# Mutations in a nanobody designed against ribosomal protein bS20

The target is small ribosomal subunit protein bS20 from Fibrobacterota.

Target sequence: MPSHKSCRKRIATSKKQNVRNRTAKSRMNTAIKRVLSAKDSTSAQTELKNAYSVIDKTAQAGIIHRNMAANRKASLAKAVRKIGA

Starting nanobody, numbered sequentially rather than by an antibody scheme: QVQLQESGGGLVQAGDSLRLSCAASGRTFGLETMGWFRQAPGKEREFVAGIYWNVDLTHYADFVKGRFTISRDNVKNTVYLQMNSLKPEDTAVYYCAAKDGYVVVSRPGSFDYWGQGTQVTVSS

Co-folded model of the target and the binder:
Amino acid sequence: MPSHKSCRKRIATSKKQNVRNRTAKSRMNTAIKRVLSAKDSTSAQTELKNAYSVIDKTAQAGIIHRNMAANRKASLAKAVRKIGA
Amino acid sequence: QVQLQESGGGLVQAGDSLRLSCAASGRTFGLETMGWFRQAPGKEREFVAGIYWNVDLTHYADFVKGRFTISRDNVKNTVYLQMNSLKPEDTAVYYCAAKDGYVVVSRPGSFDYWGQGTQVTVSS
């Protein structure tokens, strides 16, 4: 294997990439928390739109698999529908 | 499939404390919602406390009034219910419940997995 191919492994595990991944996951978890903490259906729907955007961005950055992003969005939407009161 | 095992129940006096444990095993990947419910004889199962595991968000029934605390241990895949200032009215079988995904924690019908229950008896 050429020596510059070995640098790909080191770059893929850089500390800079790990910080970006942790920050993106924290933003996603914060957005999910806001949805689940909403007191009424109107605020929950508003927070859900934001959470969808953050989850999609997290998946587009390769931080979570697209199947996980889809599953989280679907279960959040289902939970929001049950908040109504 | 997920197995839930409750422990920590027993007979105590009013004012005492107990800590219940619920160990989750099997396919625990994706469990996002866990909760504690209780059922006294002749009554419907009622919500006690719930936790959204990965976002560390907790909810409590109004009757808890700060006496109970739900927490988790990610390494052991275990959820705890610390019960302080126990009253005879807290006498019930306590059940652990779990869901793959997010659900409203106060609704027992939303949960897919249930433990066998642990008896808590509080004498006056």

All structures and binding effects described here are computed predictions, not measurements.

## Step 1: p.Tyr102Ser

Assuming the binder acquires p.Tyr102Ser, the complex is predicted to be less stable than with the starting design, which remains the reference. Tyr102, in the binder's CDR3 loop, lies against the target's helical residues Ile32, Leu36, Ser75 and Leu76. The serine variant cannot be placed reliably on the target, probably because so small and polar a side chain leaves this largely hydrophobic patch uncovered.

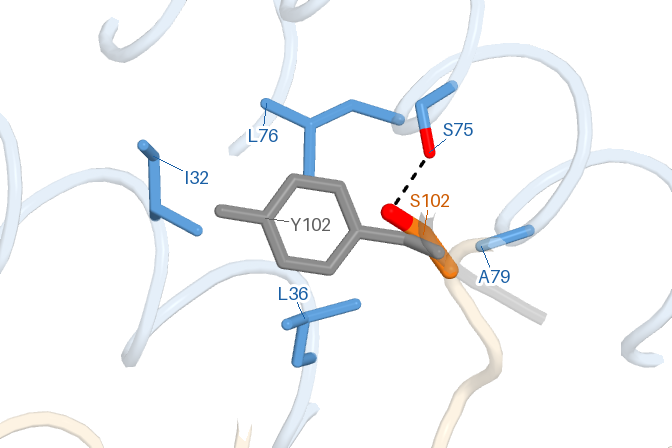
Close-up of p.Tyr102Ser, with the old side chain in gray, the new one in orange and target residues Ile32, Leu36, Ser75, Leu76 and Ala79 in blue. In every panel, a dashed line is a polar contact in that particular model; some don't hold up in repeat predictions, and the text doesn't count them.

## Step 2: p.Leu57Lys

With p.Leu57Lys, the binder's predicted hold on the target loosens, and the mutation is dropped. Leu57, in CDR2, rests against target Lys33 and Leu36, whereas the variant has no dependable binding geometry. Lysine would bring a positive charge close to Lys33 and offer Leu36 a poorer hydrophobic partner, either of which could explain the loss.

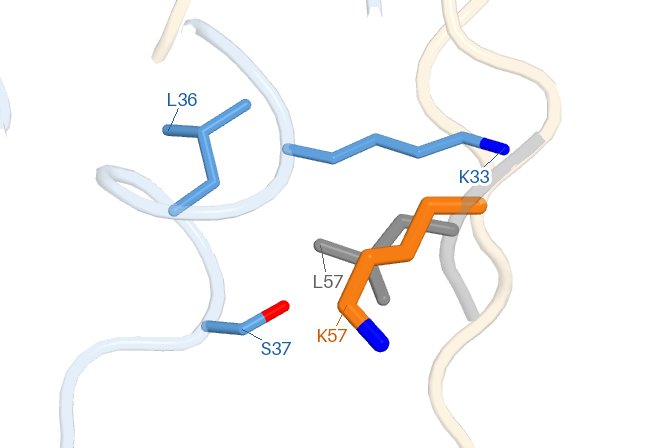
The p.Leu57Lys site with target Lys33, Leu36 and Ser37.

## Step 3: p.Tyr102Met

Variant p.Tyr102Met is predicted to be affinity-lowering, so the reference stands. The tyrosine ring that covers target Ile32, Leu36, Ser75 and Leu76 gives way to a flexible chain, and the binder's placement becomes uncertain. Since methionine is nonpolar, hydrophobicity alone appears insufficient here.

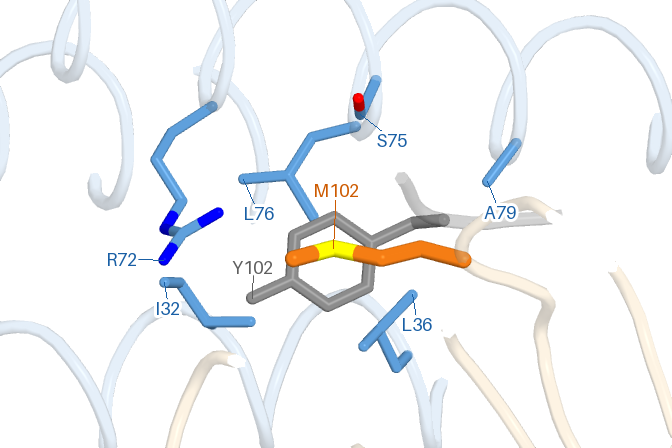
Mutation p.Tyr102Met among target Ile32, Leu36, Arg72, Ser75, Leu76 and Ala79.

## Step 4: p.Tyr102Phe

If the binder acquires p.Tyr102Phe, the complex is expected to be more stable, and this variant becomes the reference. Phe102 keeps the contacts with target Ile32, Leu36, Ser75 and Leu76, adding contact with Arg72 and a backbone hydrogen bond with Ser75. The two side chains differ only by a hydroxyl, whose removal may let the ring settle more comfortably into a mostly nonpolar site.

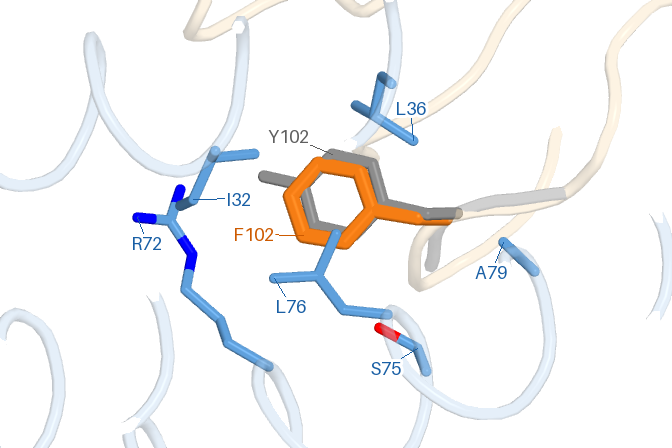
Close-up of p.Tyr102Phe with target Ile32, Leu36, Arg72, Ser75, Leu76 and Ala79.

## Step 5: p.Val55Met

With p.Val55Met, the modelled grip on the target weakens, and valine is retained. In the reference, Val55 of CDR2 sits against target Asn29 and Ile32 and makes a backbone hydrogen bond with Lys33. No trustworthy arrangement emerges for the variant. A compact, branched side chain may fit this close approach to the helix better than a long one.

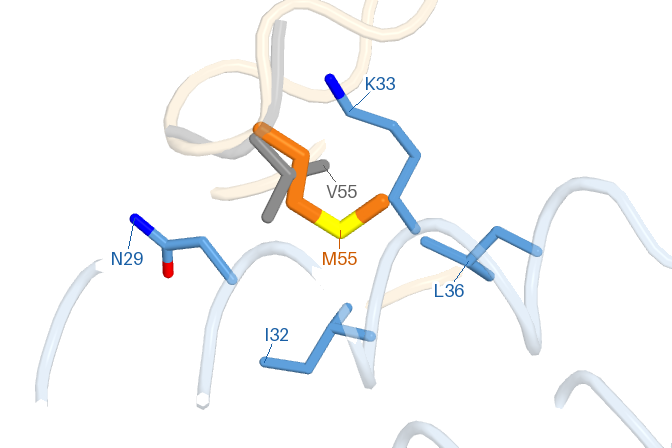
Variant p.Val55Met laid onto the reference pose, with target Asn29, Ile32, Lys33 and Leu36.

## Step 6: p.Ser110Asp

Variant p.Ser110Asp is computed to be affinity-enhancing, and the mutation joins p.Tyr102Phe in the reference. Ser110, in CDR3, has no lasting contact with the target, but aspartate forms a salt bridge with target Lys82. Binder Arg107 meanwhile loses its hydrogen bond to the Lys82 backbone. The new charge pair apparently outweighs that loss, perhaps partly by offsetting the repulsion between the two basic residues.

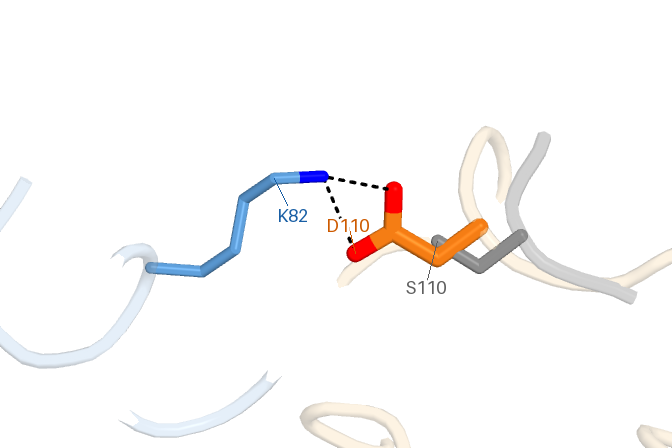
Mutation p.Ser110Asp beside target Lys82.

## Step 7: p.Tyr52Val

Should the binder acquire p.Tyr52Val, the modelled complex is less stable, so the reference is unchanged. Both residues touch target Leu36 from CDR2. In the variant, binder Asn54 gains a backbone hydrogen bond with target Asn29 and binder Val104 reaches target Ile83, while binder Arg107 no longer leans on target Lys82. These mixed shifts give no clear cause, although valine may cover Leu36 less well than tyrosine does.

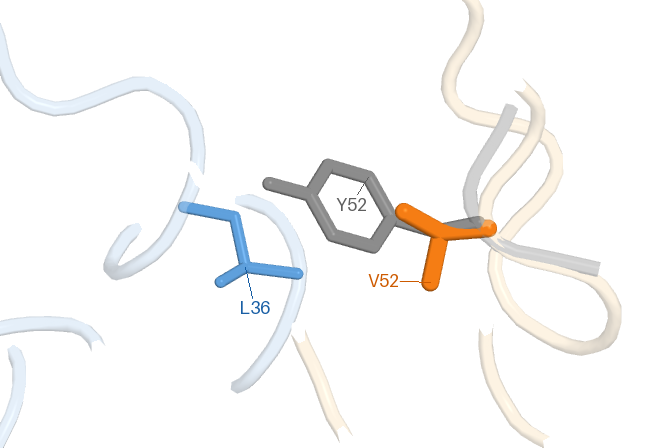
The p.Tyr52Val site with target Leu36.

## Step 8: p.Arg107Leu

With p.Arg107Leu, the predicted hold on the target is essentially unchanged, and the reference keeps arginine. Arg107, in CDR3, lies along target Lys82 despite their like charges. Leucine preserves the contact and removes the charge without evident benefit, which suggests that nonpolar bulk matters more than charge at this position.

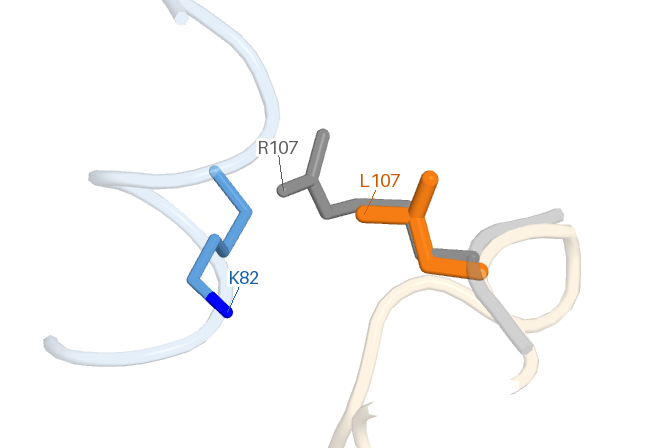
Close-up of p.Arg107Leu with target Lys82.

## Step 9: p.Phe102Ile

Variant p.Phe102Ile is predicted to be strongly affinity-lowering and is discarded. Binder Phe102 contacts target Ile32, Leu36, Arg72, Ser75 and Leu76, but with isoleucine no reliable complex emerges. Shorter and branched next to the backbone, isoleucine probably cannot span this surface as a flat ring does.

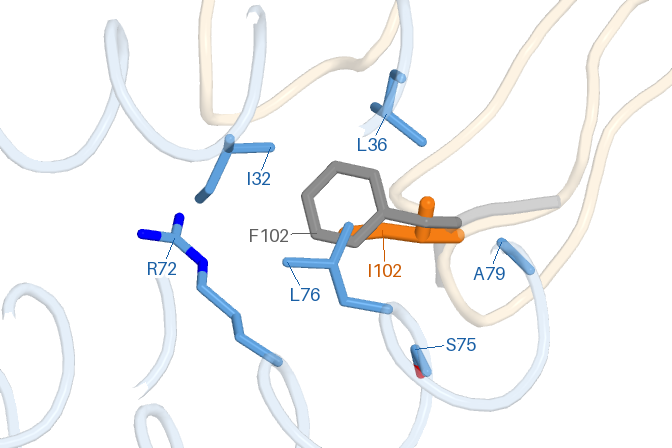
Mutation p.Phe102Ile among target Ile32, Leu36, Arg72, Ser75, Leu76 and Ala79.

## Step 10: p.Asn54Ala

Assuming the binder acquires p.Asn54Ala, the complex is expected to be less stable, so asparagine stays. This CDR2 residue only grazes target Asn29 and Arg72, both before and after the mutation, and the contacts therefore do not explain the result. Asparagine often supports tight turns, so an effect on loop shape is possible.

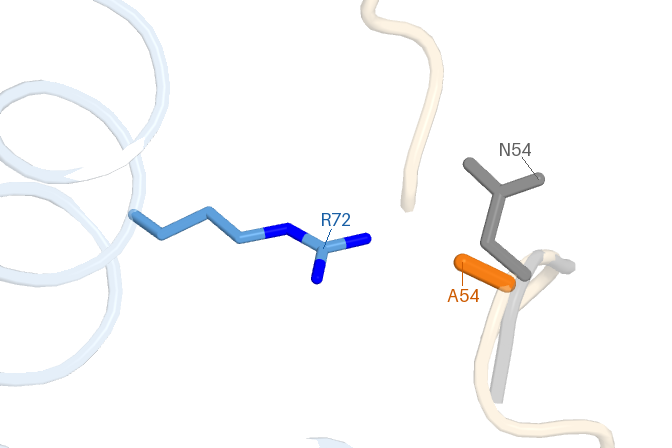
The p.Asn54Ala site with target Arg72.

## Step 11: p.Glu32Tyr

With p.Glu32Tyr, the computed hold on the target loosens sharply, and the mutation is rejected. Binder Glu32, in CDR1, forms a salt bridge with target Arg72, whereas tyrosine finds no consistent partner. Binder Phe102 also loses contact with Arg72, suggesting that the glutamate both pairs with the arginine and positions it against the ring. Elsewhere, binder Asn54 gains a backbone hydrogen bond with target Asn29, binder Val104 meets target Ile83, and the charge of binder Arg107 is no longer near target Lys82, but these shifts do not compensate.

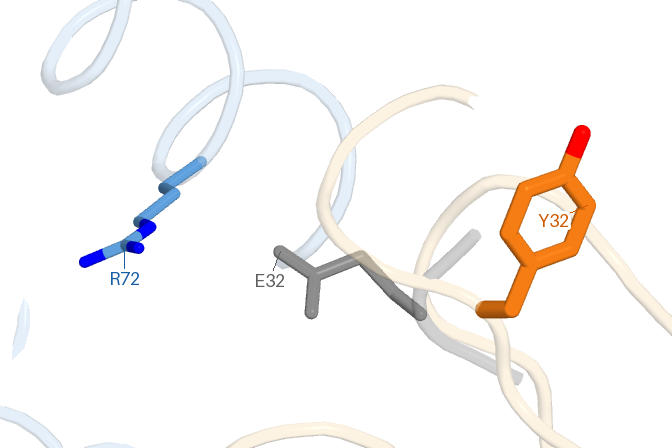
Mutation p.Glu32Tyr beside target Arg72.

## Step 12: p.Phe102Leu

Variant p.Phe102Leu is modelled as strongly affinity-lowering, and phenylalanine remains in the reference. The variant's placement is too uncertain to show whether it keeps the ring's contacts or the backbone hydrogen bond with target Ser75. Leucine branches farther from the backbone than isoleucine yet fares similarly, which points to loss of the aromatic ring as the shared cause.

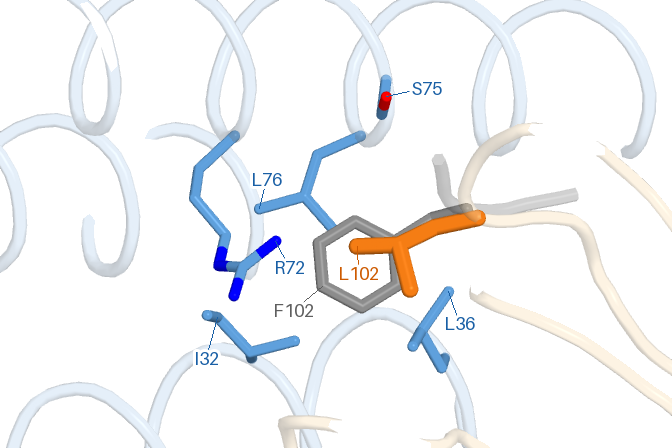
Close-up of p.Phe102Leu with target Ile32, Leu36, Arg72, Ser75 and Leu76.

## Step 13: p.Leu57Ala

If the binder acquires p.Leu57Ala, the predicted complex is less stable, and the reference stands. Alanine still touches target Lys33 but, unlike leucine, does not reach target Leu36. The missing hydrophobic contact is the likely cost of shortening this CDR2 side chain.

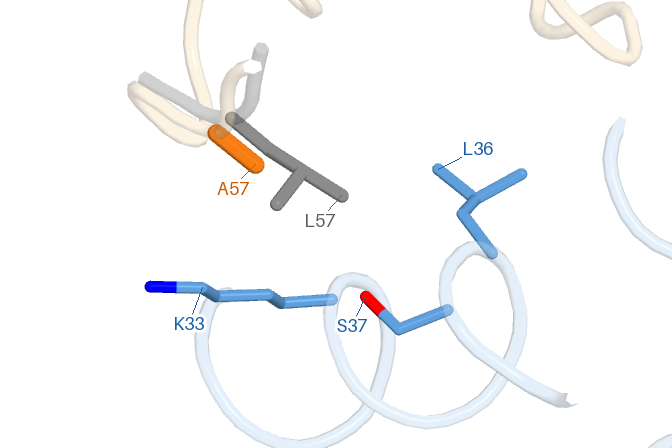
The p.Leu57Ala site with target Lys33, Leu36 and Ser37.

## Step 14: p.Trp53Leu

With p.Trp53Leu, the binder's predicted hold tightens, and the mutation is carried forward alongside p.Tyr102Phe/p.Ser110Asp. Neither tryptophan nor leucine at this CDR2 position engages the target consistently, and the only change at the interface is that binder Val55 stops resting against target Lys33. The contacts do not account for the gain, which may arise indirectly through the conformation of the loop.

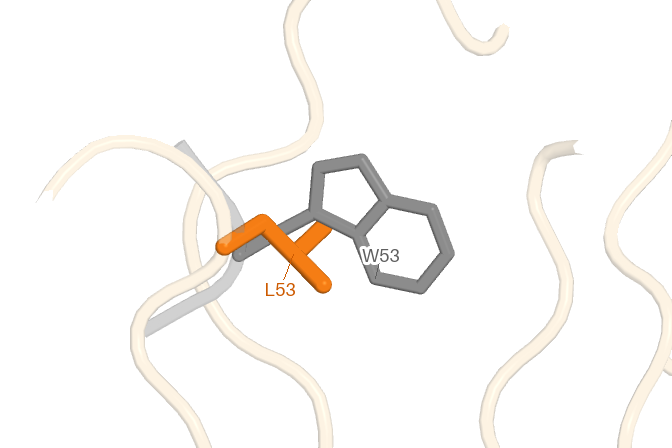
Close-up of p.Trp53Leu, with no target residue near enough to be drawn.

## Step 15: p.Leu57Pro

Variant p.Leu57Pro is computed to be strongly affinity-lowering and is not kept. Like alanine, proline retains the contact with target Lys33 and loses that with Leu36, so contacts alone do not explain its larger penalty. Proline restricts the backbone and lacks an amide hydrogen, and it may therefore also distort this end of CDR2.

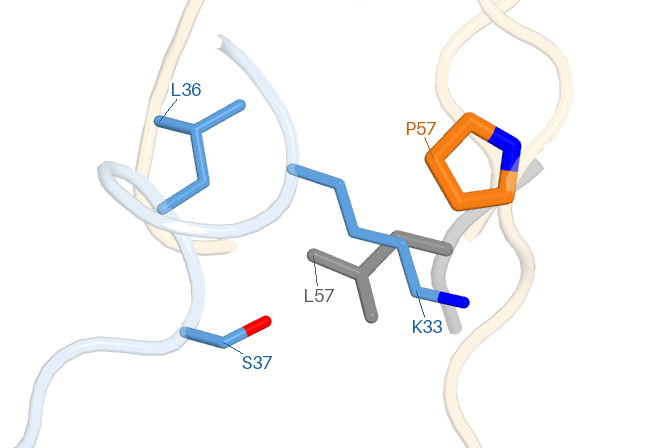
Mutation p.Leu57Pro beside target Lys33, Leu36 and Ser37.

## Step 16: p.Phe102Trp

Should the binder acquire p.Phe102Trp, the complex is expected to be less stable, so the reference keeps phenylalanine. Tryptophan preserves the contacts with target Ile32, Leu36, Arg72, Ser75 and Leu76 and the backbone hydrogen bond with Ser75, and binder Leu57 additionally reaches target Ser37. No lost contact explains the decline. The larger ring system may fit with some strain, or its polar NH may be poorly suited to the site.

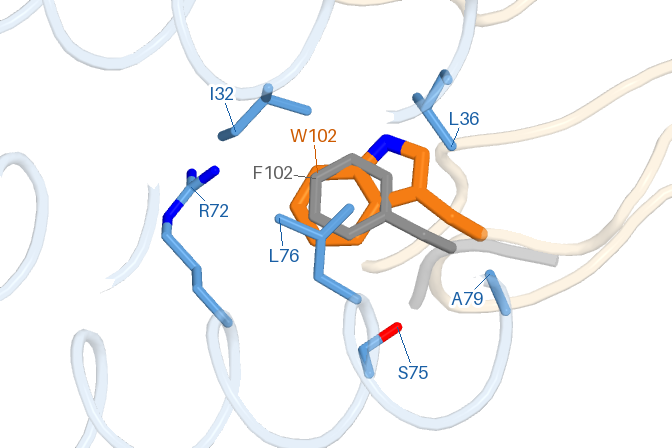
Mutation p.Phe102Trp among target Ile32, Leu36, Arg72, Ser75, Leu76 and Ala79.

## Step 17: p.Arg107Asn

With p.Arg107Asn, the modelled hold on the target loosens, and arginine is retained. Asparagine removes the like charge near target Lys82 but also gives up contact with that residue. Binder Val55 regains its packing and backbone hydrogen bond with target Lys33 without making up the difference. Given that leucine is tolerated, position 107 seems to need enough aliphatic surface to lie along the lysine.

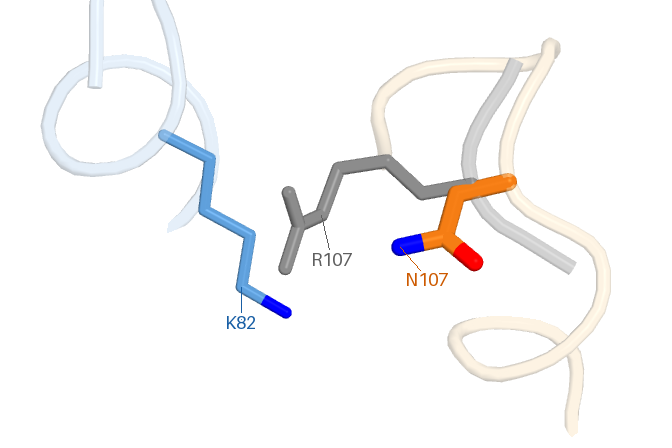
The p.Arg107Asn site with target Lys82.

## Step 18: p.Tyr52Phe

Variant p.Tyr52Phe is predicted to be affinity-lowering, leaving the reference as it is. The ring still meets target Leu36, while binder Val55 gains contact with target Lys33, and binder Val104 with target Ala79 and Ile83. As with p.Tyr52Val, however, binder Arg107 loses its packing against target Lys82. Both replacements lack the hydroxyl, which might help set the binder's orientation, although no hydrogen bond from it to the target is seen.

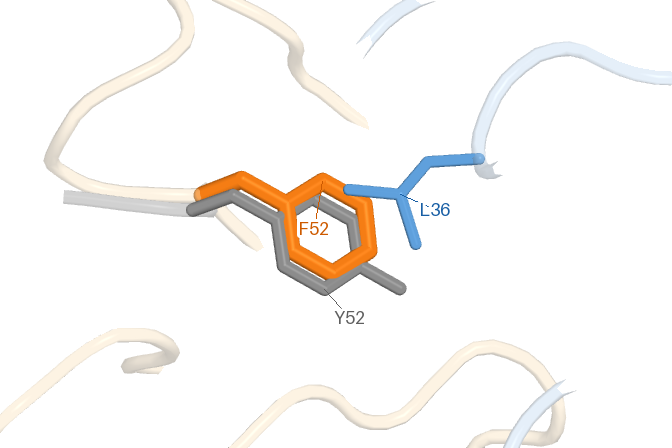
Close-up of p.Tyr52Phe with target Leu36.

## Final design: p.Trp53Leu/p.Tyr102Phe/p.Ser110Asp

The best design overall carries p.Trp53Leu/p.Tyr102Phe/p.Ser110Asp. It is predicted to bind far better than the starting nanobody, and its interface is modelled with moderate confidence.

Final sequence: QVQLQESGGGLVQAGDSLRLSCAASGRTFGLETMGWFRQAPGKEREFVAGIYLNVDLTHYADFVKGRFTISRDNVKNTVYLQMNSLKPEDTAVYYCAAKDGFVVVSRPGDFDYWGQGTQVTVSS

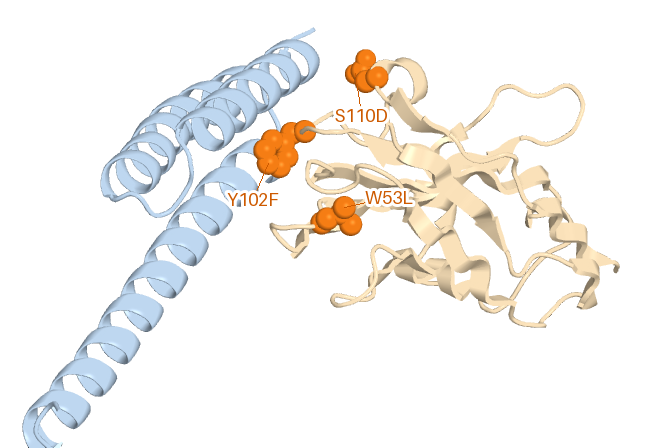
The whole final complex, with the target in pale blue, the binder in pale orange and the side chains that differ from the start as orange spheres.

## What the predictions favor against this target

The predictions favor a binder that covers the hydrophobic helical surface around target Ile32, Leu36 and Leu76 and meets the nearby basic residues with acidic side chains. Phenylalanine is the best residue tested at binder position 102, ahead of tyrosine and tryptophan. Binder Glu32 pairs with target Arg72, and binder Asp110 with target Lys82. That lysine also contacts binder Val104 and position 107, where arginine and leucine serve about equally well.

In CDR2, the favored residues are tyrosine at 52 against target Leu36, compact valine at 55 against target Asn29 and Ile32, and leucine at 57 spanning target Lys33 and Leu36. Binder Asn54, which makes a backbone hydrogen bond with target Asn29 in the final model, is preferred to alanine. Leucine is preferred to tryptophan at 53 for reasons the contacts do not reveal.

The predictions argue against replacing binder Tyr52 with valine or phenylalanine, and against methionine at 55, lysine or alanine at 57, serine or methionine at 102, and asparagine at 107. The changes most to avoid, with the largest predicted losses, are a branched aliphatic residue in place of the ring at 102, proline at 57, and tyrosine in place of the salt-bridging glutamate at 32.